# Editing a minibinder against a MarR family regulator

The binder covered an arginine-rich surface of helices and loops on its target, a DNA-binding MarR family transcriptional regulator from Streptosporangiales. Small nonpolar patches and exposed backbone lay among the positive charges. All structures and binding effects described here were computed, not measured.

Target sequence: MPSQPRDLAHDLSQILRDLVTLIRRSTDPGLLSAPQISILSSLEHGPRRITALAGEHGVRTPTMTTHITRLQAAGTVHRGTDAADGRAVVVELTDHGRRLLATARQARIDHLTARLRHLTDDERSAIAAALPHLAKLTAAPDPESLPPAARTPRRDQEDQEN

Starting minibinder, 94 residues: MSFRERLLREAERVLEYYRRNGRRPPRPPRPPRSGRKRPRNLADINPEDVVEEFEVAEEAGDDEDLEDLLYQIQDWLYEWGDEEDVERMVRLLR

The binder's second helix ran past target S33 to P35 and P62 to R70. The start of its third helix met the target loop around R60, while binder residues 79 to 85 faced target R17 to R25. Each variant was made from, and compared with, the baseline: the best design up to that point.

## 1. R36K, D44S and D49T

Binder R36 rested on target G58, D44 grazed target V20, R24 and R108, and D49 lay along target S33 to P35, hydrogen-bonding to the A34 backbone. Predicted affinity fell, and the edits were dropped. K36 found no lasting partner, S44 stayed peripheral, and T49 lost the backbone bond. The losses at either 36 or 49 could have been responsible.

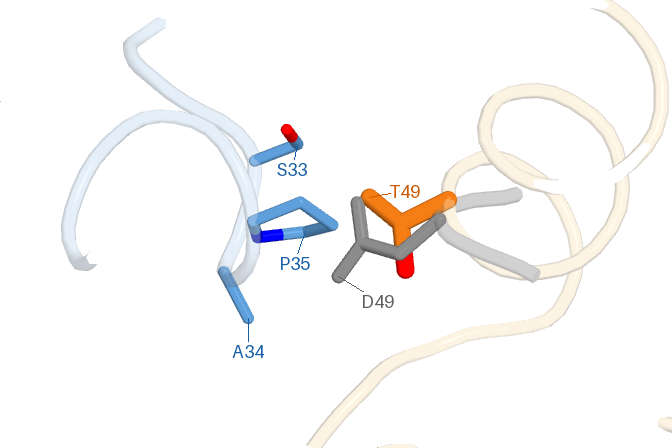
D49T beside target S33, A34 and P35, with the old side chain gray, the new one orange and target residues blue. These views use one predicted model apiece and draw its polar contacts as dashes; a bond that most other predictions lack is treated as absent in the text.

## 2. K37L and A60N

Binder K37 had no stable contact, whereas A60 sat against target P62 and T63. This variant was a far poorer predicted binder and was discarded. L37 reached target G58 to R60, and N60 hydrogen-bonded to target T66, but binder I45, V56 and E59 each lost packing. Asparagine may have been too bulky for a spot that suited alanine.

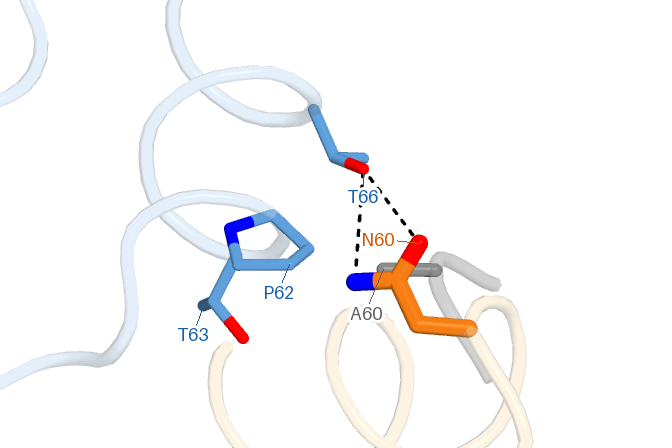
A60N with target P62, T63 and T66.

## 3. E55I, E59L and E84D

Binder E55 only brushed target R70. E59 leaned on target T66 and formed a salt bridge with R70, while E84 paired with target R25. The edits were predicted to destabilize the complex greatly, so the baseline stood. I55 made no lasting contact, and both bridges disappeared, probably because leucine has no charge and aspartate has less reach. A new bridge from binder E52 to target R70 evidently did not compensate.

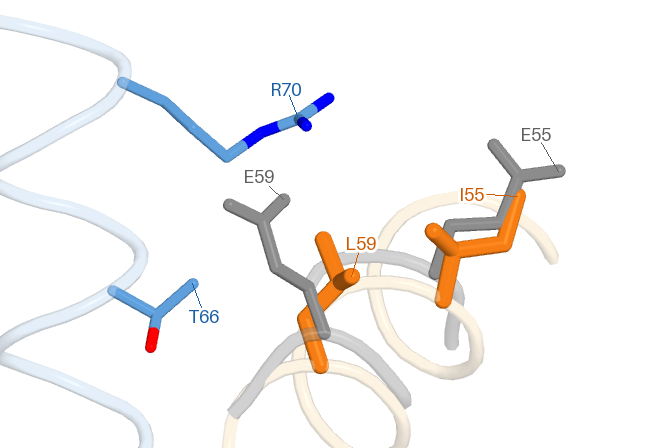
E59L and E55I near target T66 and R70.

## 4. S34A and D44N

Binder S34 had no regular partner, and D44 skimmed target V20, R24 and R108. Predicted affinity rose, and both edits entered the baseline. Binder A34 remained out of contact, but N44 settled against target V20, and nearby N46 gained a hydrogen bond to the target R24 backbone. Better seating of this binder loop was a plausible cause, although neither edit was tested alone.

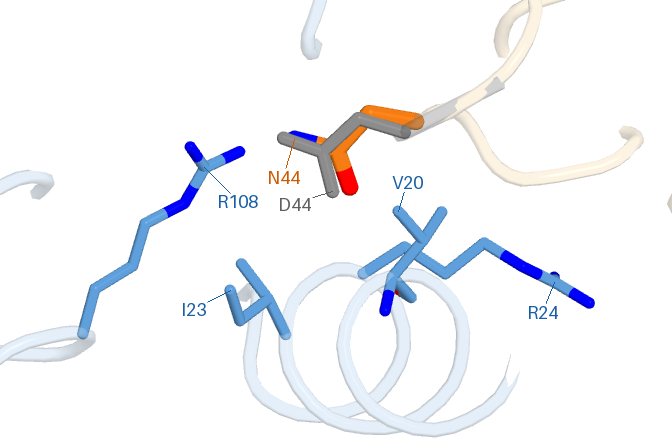
D44N among target V20, I23, R24 and R108.

## 5. R40Y, E55K and D65V

Binder R40 lightly touched target H57 and V59, as E55 did target R70. D65 lay against target V59 and R60, hydrogen-bonding to the R60 backbone and to T63. The combination was predicted to diminish binding sharply and was rejected. Y40 and K55 stayed marginal, while V65 retained only target V59. Valine's side chain cannot accept hydrogen bonds, which likely contributed.

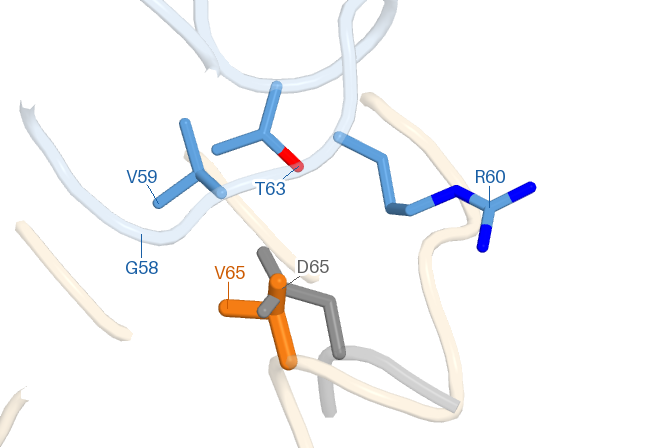
D65V with target G58, V59, R60 and T63.

## 6. N46W and D62W

Binder N46 hydrogen-bonded to the backbone and side chain of target R24, and D62 formed a salt bridge with target R60. The result was a poorer predicted binder, leaving the baseline unchanged. W46 moved to target R25, T27 and P29, and W62 covered target R60 and P62. Their added bulk apparently could not repay the lost polar contacts, which included binder D82's bridge to target R25.

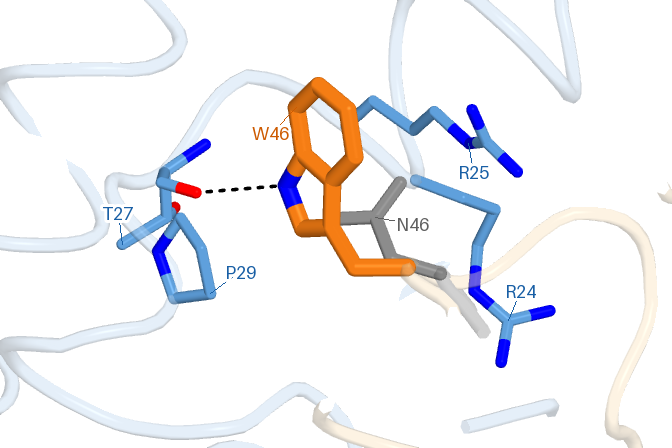
N46W near target R24, R25, T27 and P29.

## 7. R38P, N44E and N46S

Binder R38 grazed target H57 and G58, N44 rested on target V20, and N46 held target R24. Predicted affinity fell, and none of the edits was kept. P38 had no persistent contact, while E44 and S46 scarcely reached target R24. Serine may have been too short to reproduce asparagine's hydrogen bonds, and proline may have constrained the loop.

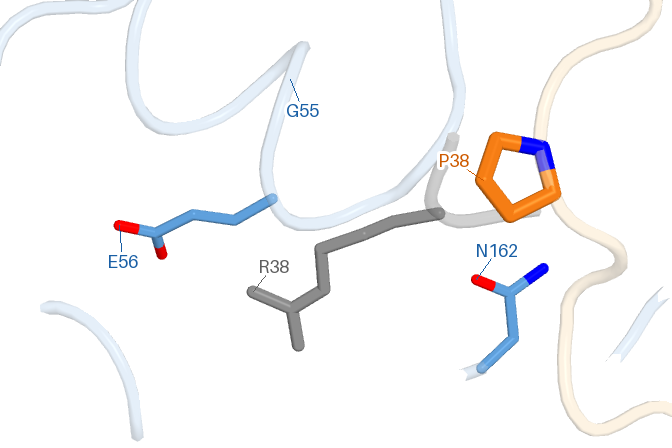
P38 from the R38P edit, with target G55, E56 and N162.

## 8. V14A, I45Y and V56I

Binder V14 had no stable target contact, I45 touched target A34, and V56 nestled among target T63, T66, H67 and R70. These edits were predicted to stabilize the complex and were carried forward. Y45 spanned target A34 and P35, I56 kept target T66, H67 and R70, and A14 stayed uninvolved. The larger side chains may have filled these patches better. The gain came even though binder N44 left target V20 and D49 lost its backbone bond, so neither contact seemed indispensable.

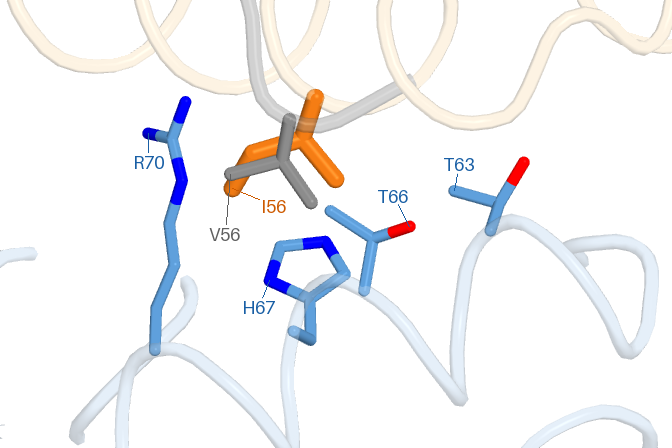
V56I against target T63, T66, H67 and R70.

## 9. D63E, Q72N and M89L

None of these binder residues touched the target consistently. The variant was a better predicted binder and became the baseline. The replacements made no lasting contacts either, so direct interactions did not explain the gain. Elsewhere, binder R40 hydrogen-bonded to the target H57 backbone and D49 regained its bond to target A34, suggesting an indirect effect.

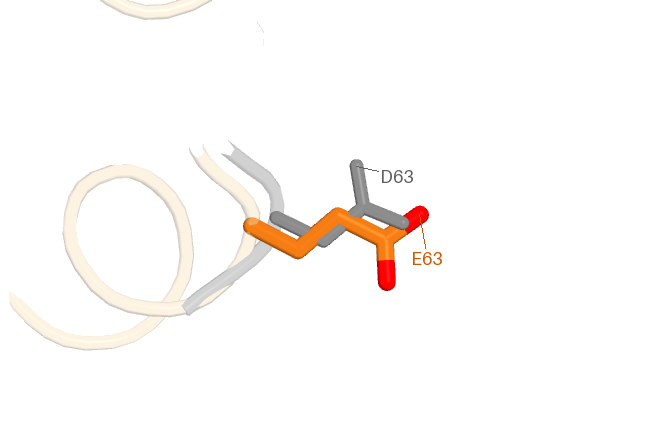
D63E, with no target residue near enough to be drawn.

## 10. R40Y and E55R

Binder R40 now bonded to the target H57 backbone and lay against G58, while E55 brushed target R70. The pair was predicted to diminish binding and was set aside. Y40 only skimmed target S38 and H57, and R55 had no regular partner. Losing the backbone bond probably hurt, as might placing positive charge near target R70.

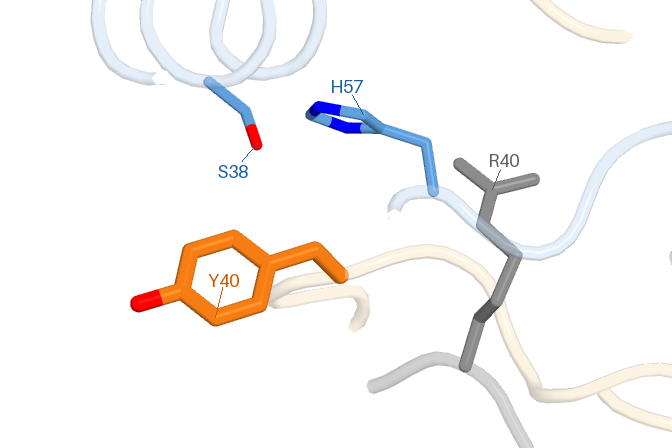
R40Y near target S38 and H57, with the old binder overlaid on the new pose.

## 11. D82Q and D85W

Binder D82 formed a salt bridge with target R25, and D85 bridged target R24 and R25. Predicted affinity fell steeply, so both aspartates stayed. Q82 merely grazed target T21, and W85 did the same at target R24. Neutral side chains cannot balance adjacent arginines, the likely reason for so large a loss.

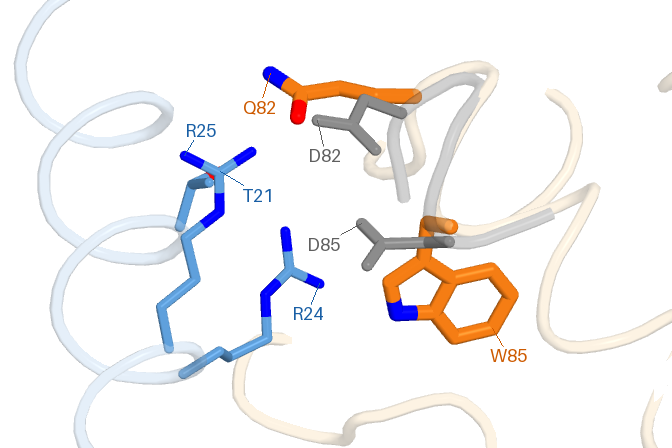
D82Q and D85W facing target T21, R24 and R25.

## 12. D49E, E55D and D65F

Binder D49 held target A34 and P35, E55 lay at the edge of target R70, and D65 hydrogen-bonded to target R60 and T63. The edits were predicted to destabilize the complex and were not retained. E49 preserved the bond to the target A34 backbone, and D55 remained marginal. F65 covered target V59, R60 and T63 without hydrogen bonds, and binder N46 lost its bonds to target R24. As with valine, nonpolar contact at position 65 seemed a poor substitute for aspartate.

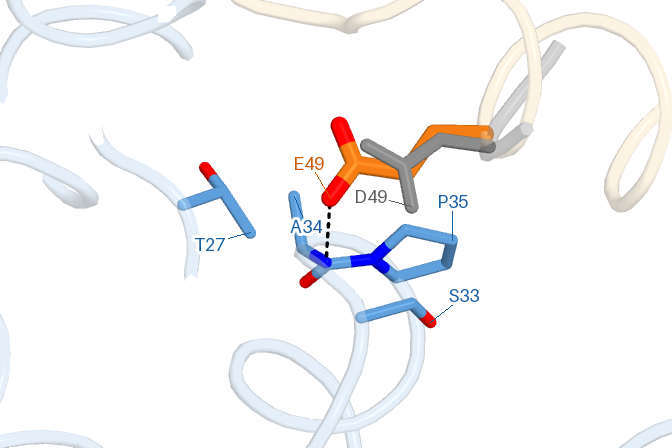
D49E beside target T27, S33, A34 and P35.

## 13. A43M, E53N and E55R

Binder A43 lightly touched target V20 and R24, E53 hydrogen-bonded to target H67, and E55 grazed target R70. This was a poorer predicted binder, and the baseline held. The binder shifted, with M43 resting on target V20, N53 hardly reaching target P35 and H67, and R55 disengaged. Shortening residue 53 may have released an anchor, though the shift made the cause hard to assign.

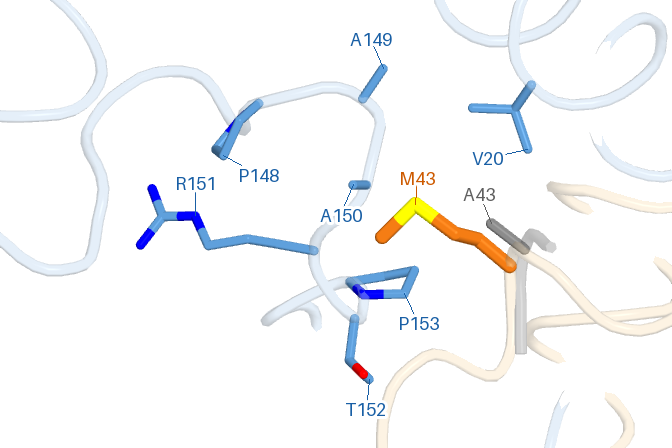
A43M with target V20 and P148 to P153.

## 14. Y45E, E59Q and W80Q

Binder Y45 covered target A34 and P35, E59 bridged to target R70, and W80 lay across target R17 and V20. Predicted affinity fell, and the variant was dropped. E45 kept only target P35, Q59 exchanged the salt bridge for a hydrogen bond, and Q80 made just glancing contacts. Lost aromatic surface and lost charge pairing could both have contributed.

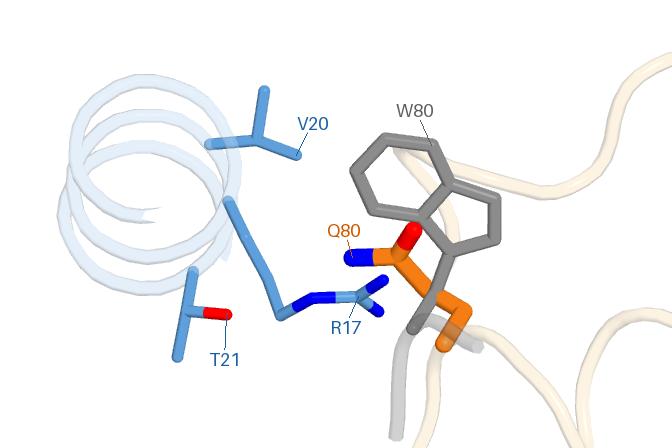
W80Q near target R17, V20 and T21.

## 15. Y45K and E53Q

Binder Y45 sat on target A34 and P35, and E53 bonded to target H67. The edits were predicted to diminish binding and were rejected. The binder adopted another pose, in which K45 had no stable partner and Q53 touched target G58. Lysine probably suited the nonpolar patch poorly, but its effect could not be separated from that of E53Q.

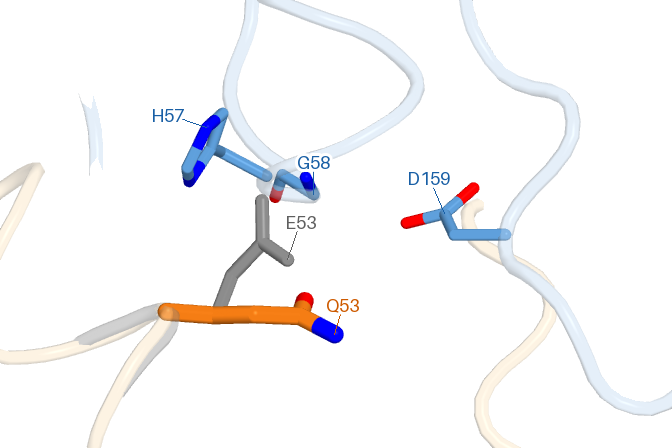
E53Q with target H57, G58 and D159, with the old binder overlaid on the new pose.

## The best design and what the target favored

Variant 9 was the best overall, and a far better predicted binder than the start. It carried S34A, D44N, V14A, I45Y, V56I, D63E, Q72N and M89L.

Final sequence: MSFRERLLREAERALEYYRRNGRRPPRPPRPPRAGRKRPRNLANYNPEDVVEEFEIAEEAGDEEDLEDLLYNIQDWLYEWGDEEDVERLVRLLR

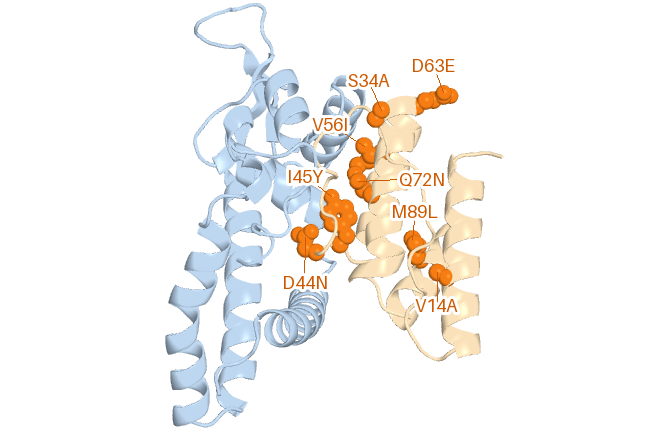
The final complex, with the target pale blue, the binder pale orange and side chains that differ from the start as orange spheres.

Because edits came in groups, the preferences of single positions remain inferences. The predictions favored acidic binder residues opposite the target's arginines: E59 for R70, D62 for R60, and D82, E84 and D85 for R24 and R25. They also favored polar side chains able to bond to exposed target backbone, namely binder R40, N46, D49 and D65, along with E53 reaching target H67.

For packing, the predictions favored aromatic Y45 over target A34 and P35, W80 over target R17 and V20, branched I56 against target T66, H67 and R70, and small A60 beside target P62 and T63. They disfavored variants that neutralized the bridging acids, replaced hydrogen-bonding residues with hydrophobic or shorter ones, enlarged binder position 60, or put a charge at binder position 45.